Designing a small helical binder for a LuxR-type helix-turn-helix domain

The chemical problem at this site is that its greasy patches sit among charged and polar groups. A methionine and a valine offer nonpolar surface, but around them lie arginines, lysines, threonines and a glutamate, and a binder has to cover the former while compensating the latter for any water it displaces. The target is an HTH luxR-type domain-containing protein from Rhodobacterales, and the binder is a 71-residue minibinder. All structures and binding effects here are model predictions, and experiments could disagree.

Target sequence: MLKADIDQLGVIANLLALYTAPPTPERPEGKVPLLYDFLTSRERDVLTALAKGMHNSEIAHELGITEVTVRMHTTGARKKMGATTRAQAIALALKRGLITV

Starting binder: SRIKKLIKEAVEAAEAGDKKSLERVFEALVDVLDDEDDDDVLDATRQLATAQDADDADAFKTAVDKLKALL

The binder meets the target with its second and third helices and the loop between them. Each round makes one replacement in the current lead, meaning the best design so far, which at the outset is the starting binder.

The opening round changes valine 30 to alanine in the binder's second helix, where the valine rests against the target's Arg71 and Met72. Set against the current lead, the variant is predicted to bind less well. Alanine still reaches Met72 but not Arg71, and two other binder contacts go too, Glu27 with Val68 and Ala49 with Met72. A lone methyl group probably leaves this space underfilled.

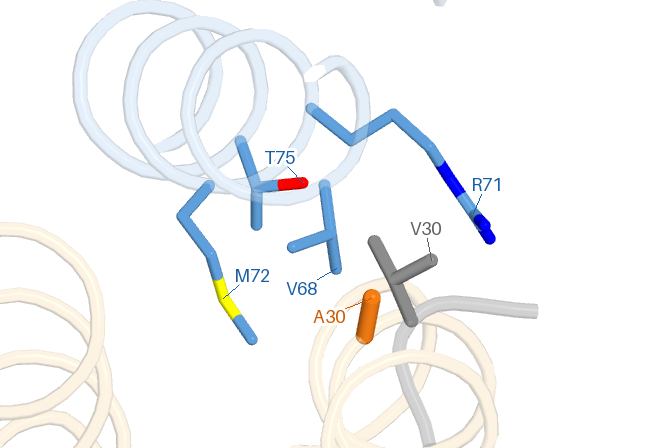
Valine 30 to alanine near the target's Val68, Arg71, Met72 and Thr75, with the old side chain gray, the new one orange and target residues blue. These views use one predicted model apiece and draw its polar contacts as dashes; some don't hold up in repeat predictions, and the text doesn't count them.

Next comes leucine 33 to isoleucine, further along that helix. The leucine's backbone hydrogen bonds to the target's Lys79. Compared with the current lead, this replacement produces much looser predicted binding. No reliable bound arrangement emerges. Both residues have the same backbone groups, so the contact itself does not explain the loss, though isoleucine's branch close to the main chain may disturb the end of the helix.

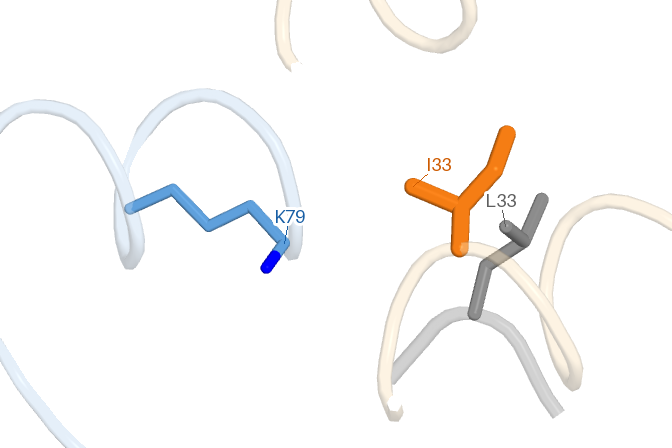
Leucine 33 to isoleucine, shown with the target's Lys79.

In the binder's third helix, Asp53 lies against a target loop at Ile65 and Thr66, hydrogen bonding to the backbone of Thr66 and the side chains of Thr66 and Thr69. Consider aspartate 53 to leucine, which worsens modelled binding severely. The variant cannot be placed on the target with confidence. Leucine has a similar branched shape but cannot accept hydrogen bonds, so it would likely cover these polar groups without satisfying them.

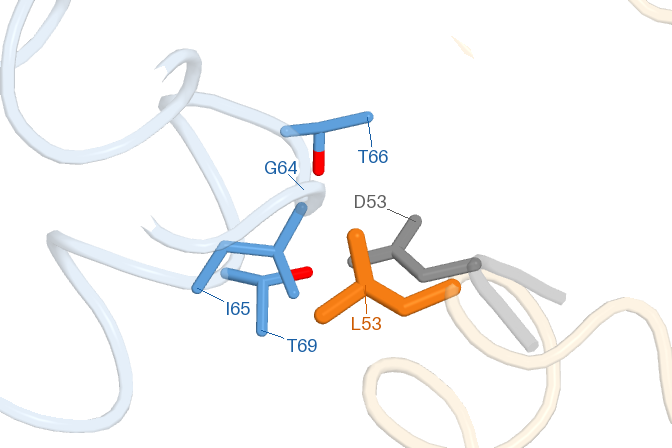
Aspartate 53 to leucine, with the variant laid onto the earlier design's pose beside the target's Ile65, Thr66 and Thr69.

Also in the third helix, Arg46 forms a salt bridge with the target's Glu43 and leans on Met72. When the arginine 46 to asparagine variant is set against the current lead, its computed binding is inferior. Asparagine keeps the Met72 contact and hydrogen bonds to Glu43, His73 and the Met72 backbone, while binder Asp37 gains a salt bridge with Lys79. These additions apparently do not make up for losing the positive charge opposite Glu43.

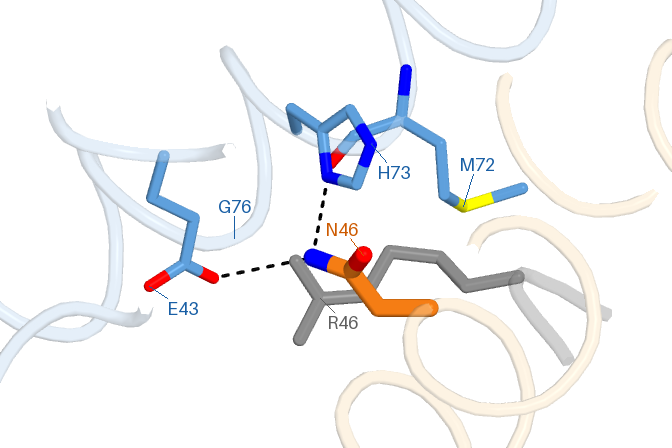
Arginine 46 to asparagine among the target's Glu43, Met72, His73 and Gly76.

Back in the binder's second helix, Asp31 makes a salt bridge with the target's Arg71. Changing aspartate 31 to proline produces far weaker predicted binding than the current lead's. Proline makes no lasting contact with the target, and the binder also loses Asp34's hydrogen bond to Thr75 and Ala49's contact with Met72. Proline lacks the amide hydrogen that a helix relies on, so distortion may matter as much as the missing charge.

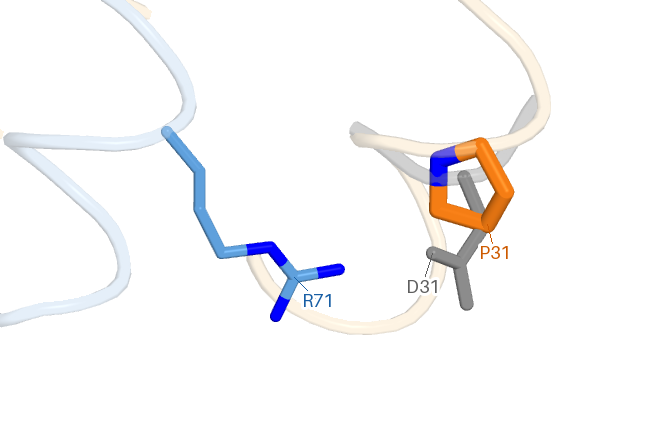
Aspartate 31 to proline near the target's Arg71, with the old binder laid onto the new pose.

Now take arginine 46 to lysine, again at the binder position that pairs with the target's Glu43 and touches Met72. This tends to leave predicted binding alone, so the lead keeps its arginine. Lysine preserves both interactions and also touches His73, although its charge comes near the target's similarly charged Lys80. A long, flexible chain with a positive tip seems able to do the job in either form.

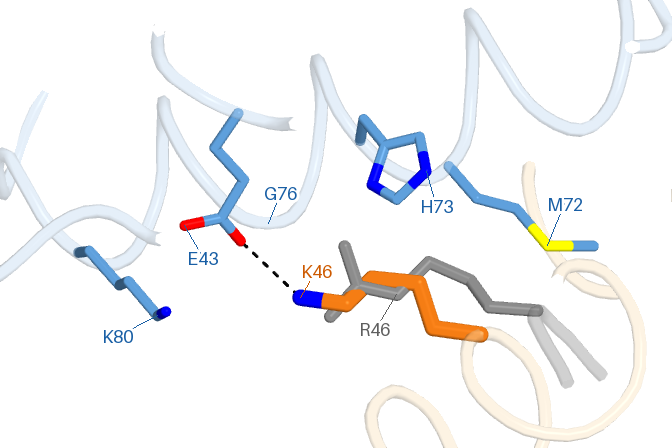
Arginine 46 to lysine with the target's Glu43, Met72, His73 and Lys80.

Arginine 46 to histidine replaces that same partner of the target's Glu43 and Met72. Measured against the current lead in the model, its binding is greatly inferior. The prediction settles on no trustworthy complex. Histidine is shorter and mostly neutral at physiological pH, so it is probably a poor partner for Glu43, but why it fares so much worse than the neutral asparagine is unclear.

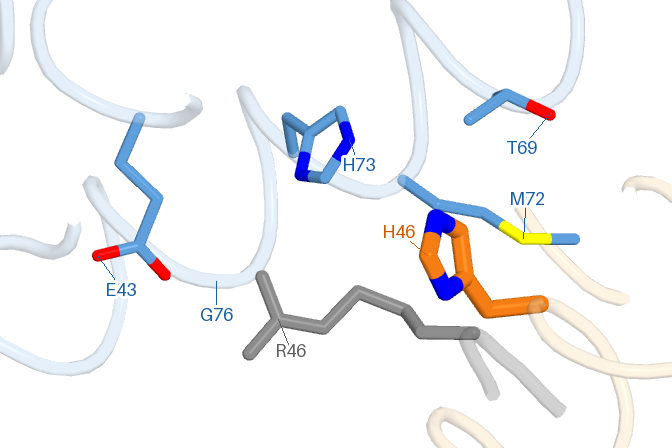
Arginine 46 to histidine near the target's Glu43, Thr69, Met72 and His73.

At the end of the binder's second helix, Asp34 hydrogen bonds to the target's Thr75 and holds Arg78 through both a salt bridge and a backbone hydrogen bond. Aspartate 34 to glutamate gives about the same computed binding as the current lead and is not kept. The longer side chain gives up Thr75 and moves its salt bridge to Arg71, while the backbone bond to Arg78 remains. With two arginines in reach, the acid can apparently trade partners at little cost.

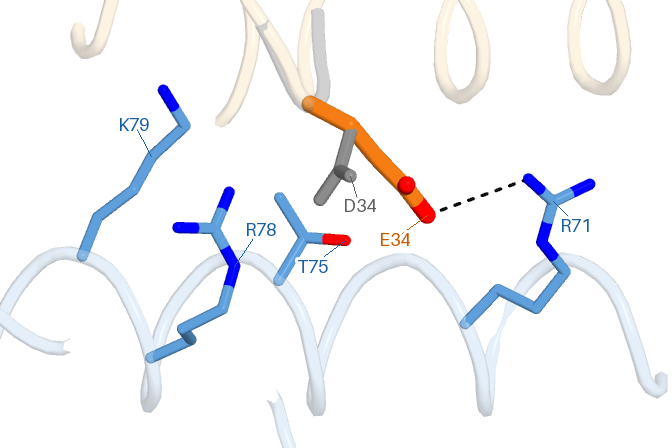
Aspartate 34 to glutamate beside the target's Arg71, Thr75, Arg78 and Lys79.

In the binder's connecting loop, Glu36 uses its backbone to hydrogen bond to the target's Lys79. Consider glutamate 36 to leucine, which sharply worsens predicted binding. No dependable binding geometry is found. Leucine could in principle make the same backbone bond, so the cause may be indirect, such as a bulky, oily side chain favoring a different loop shape.

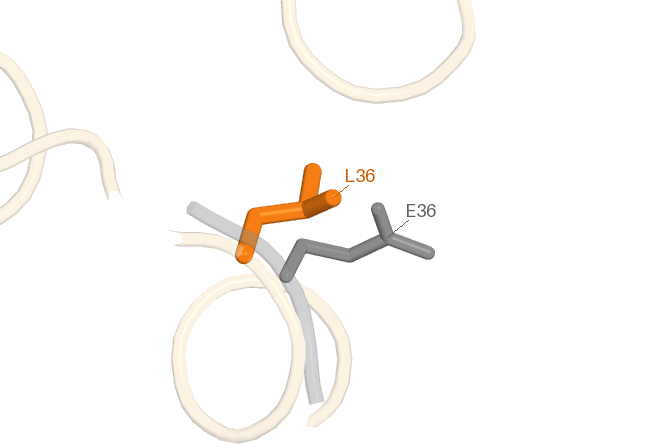
Glutamate 36 to leucine, with no target residue close enough to be drawn.

The following round changes glutamate 27 to proline, where the binder's second helix lies against the target's Val68. Beside the current lead, the variant's modelled binding is far poorer. Its position on the target is left uncertain. The likeliest cause is a proline disrupting the middle of a contact helix, so this says little about whether glutamate itself is needed.

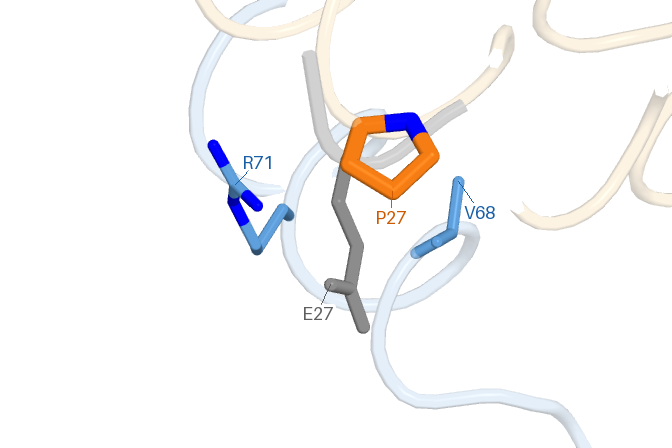
Glutamate 27 to proline near the target's Val68 and Arg71.

The neighboring binder residue, Phe26, covers the target's Val68 and Met72. Phenylalanine 26 to glutamate produces much looser computed binding than the current lead's. The model offers no convincing docked structure. A carboxylate on this nonpolar patch would presumably shed water and get little in return, while the broad contact of the ring is lost.

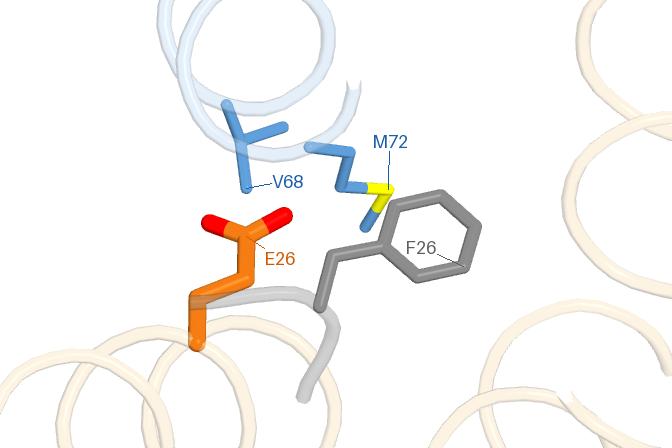
Phenylalanine 26 to glutamate, with the variant laid onto the earlier design's pose by the target's Val68 and Met72.

From the binder's third helix, Thr45 also touches the target's Met72. Consider threonine 45 to leucine, which is expected to weaken binding greatly. Here too the bound arrangement is unreliable. Leucine is normally a good chemical match for methionine, so size is the more likely problem, since several binder side chains already crowd around Met72.

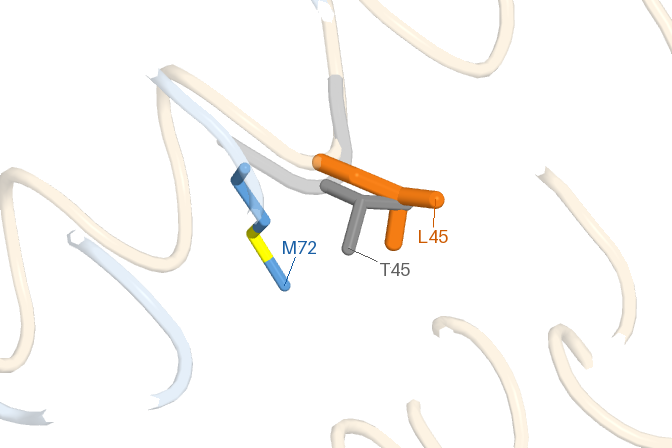
Threonine 45 to leucine, with the variant laid onto the earlier design's pose by the target's Met72.

One helical turn earlier in the binder, Leu42 sits against the target's Thr75 and Lys79. The leucine 42 to phenylalanine variant is set against the current lead, and its predicted binding is superior. The ring keeps Thr75 and trades Lys79 for Met72 and Gly76, although binder Asp34 loses its hydrogen bond to Thr75. Glycine has no side chain and leaves a shallow hollow on the target helix, which a flat ring plausibly fills better than leucine. This variant becomes the current lead.

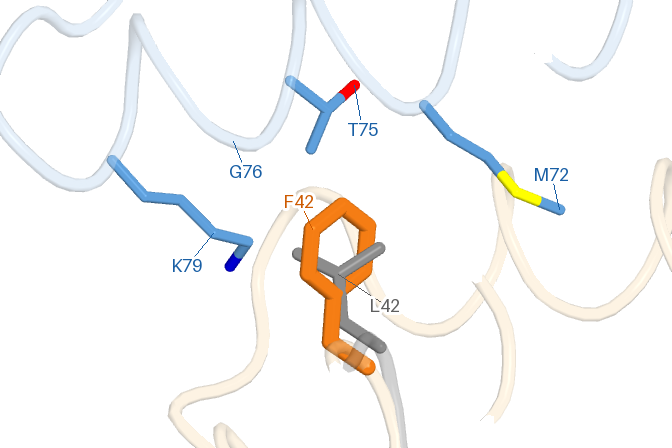
Leucine 42 to phenylalanine against the target's Met72, Thr75, Gly76 and Lys79.

With Phe42 in place, the next replacement is glutamate 36 to serine, at the binder loop position whose backbone bonds to the target's Lys79. Compared with the current lead, it produces tighter predicted binding. Serine keeps that backbone bond, and binder Asp34 regains its hydrogen bond to Thr75. Given the leucine result, a small polar residue may help the loop settle, perhaps also by thinning out its cluster of negative charges. Ser36 joins Phe42 in the current lead.

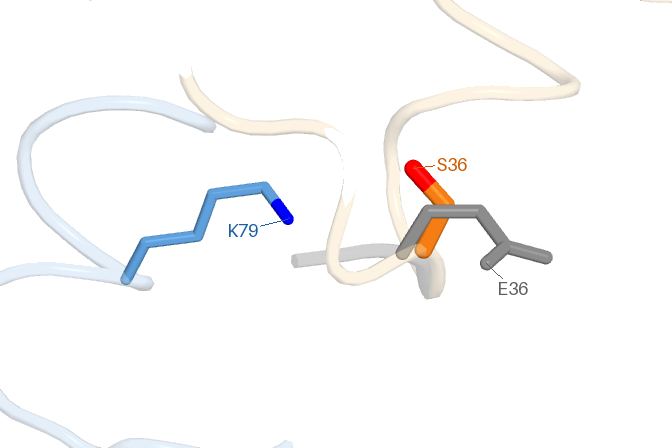
Glutamate 36 to serine beside the target's Lys79.

Binder Val30 still rests on the target's Arg71 and Met72. Consider valine 30 to tyrosine, which leaves modelled binding about where it was, so valine stays. Tyrosine keeps both contacts and hydrogen bonds to Thr75. The salt bridge with Arg71 passes from binder Asp31 to Glu27, and Phe42 reaches Lys79, but Asp34 loses a backbone bond to Lys79 and Asp53 no longer nestles against Thr66. The gains and losses seem to cancel. Together with alanine, this suggests the position needs some bulk but gains little beyond valine's.

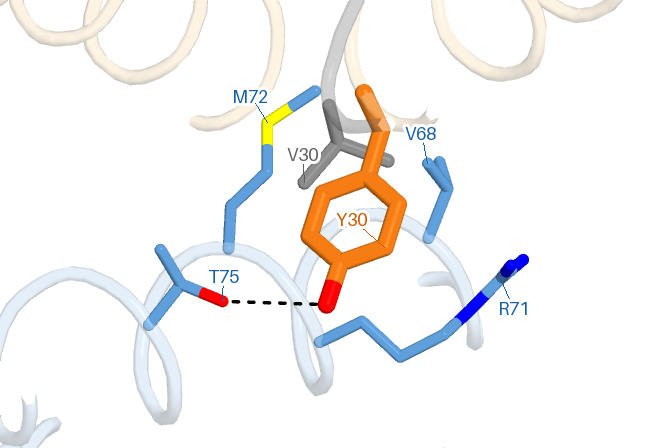
Valine 30 to tyrosine among the target's Val68, Arg71, Met72 and Thr75.

In the current lead, binder Arg46 pairs with the target's Glu43, touches Met72 and His73, and lies near the like charge of Lys80. The arginine 46 to tyrosine variant has inferior computed binding and is dropped. Tyrosine touches Met72 and His73 and hydrogen bonds to Glu43 and His73. Elsewhere in the binder, Phe42 reaches Lys79, Asp53 shifts its packing from Thr66 to Thr69, and Asp34 loses its backbone bond to Lys79. As with asparagine, neutral hydrogen bonds appear not to replace the salt bridge.

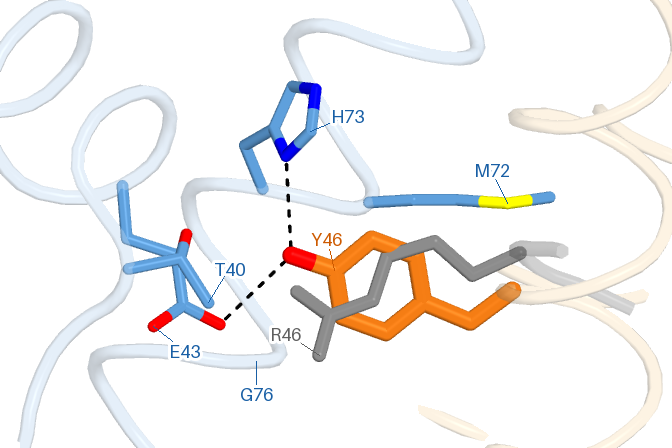
Arginine 46 to tyrosine near the target's Glu43, Met72, His73 and Gly76.

Early in the binder's second helix, Glu23 only grazes the target's Thr66 and Val68. Glutamate 23 to lysine produces predicted binding equivalent to the current lead's and is not adopted. Lysine makes no consistent contact with the target, so the charge reversal is probably tolerated because the side chain is largely out in solvent.

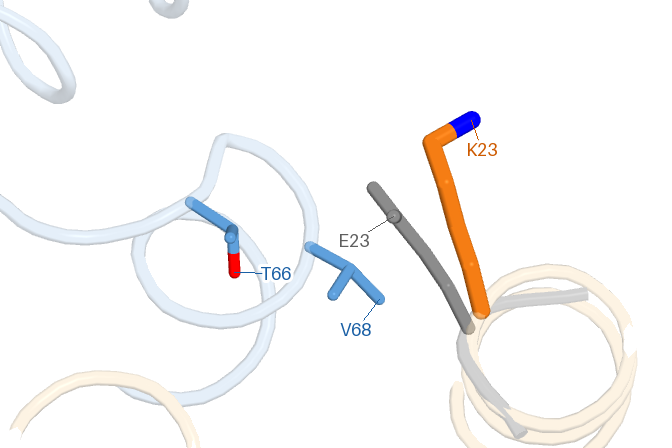
Glutamate 23 to lysine near the target's Thr66 and Val68.

The best design overall carries leucine 42 to phenylalanine and glutamate 36 to serine. It is predicted to bind far better than the starting binder, and its interface is modelled with confidence.

Final binder: SRIKKLIKEAVEAAEAGDKKSLERVFEALVDVLDDSDDDDVFDATRQLATAQDADDADAFKTAVDKLKALL

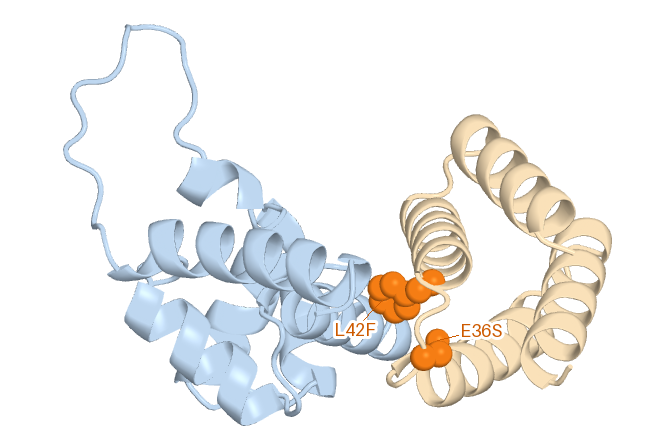
The whole final complex, with the target pale blue, the binder pale orange and the side chains that differ from the start as orange spheres.

What the predictions favor on this target is snug nonpolar packing around its Met72, ringed by well-matched polar groups. In the binder, that means Phe26 over Val68 and Met72, at least a valine's bulk at position 30, a compact residue such as threonine at 45, and phenylalanine at 42 over Thr75 and Gly76. Around that center, they favor aspartate at binder position 53 for the target's Thr66 and Thr69, arginine or lysine at 46 for Glu43, and acids at 31 and 34 facing Arg71 and Arg78. The target's Lys79 is held by the binder's backbone, which does best with leucine at 33 and a small polar serine at 36. The predictions argue against proline in the second helix, a charge at 26, leucine at 36, 45 or 53, isoleucine at 33, and neutral replacements at 46, even those that add hydrogen bonds.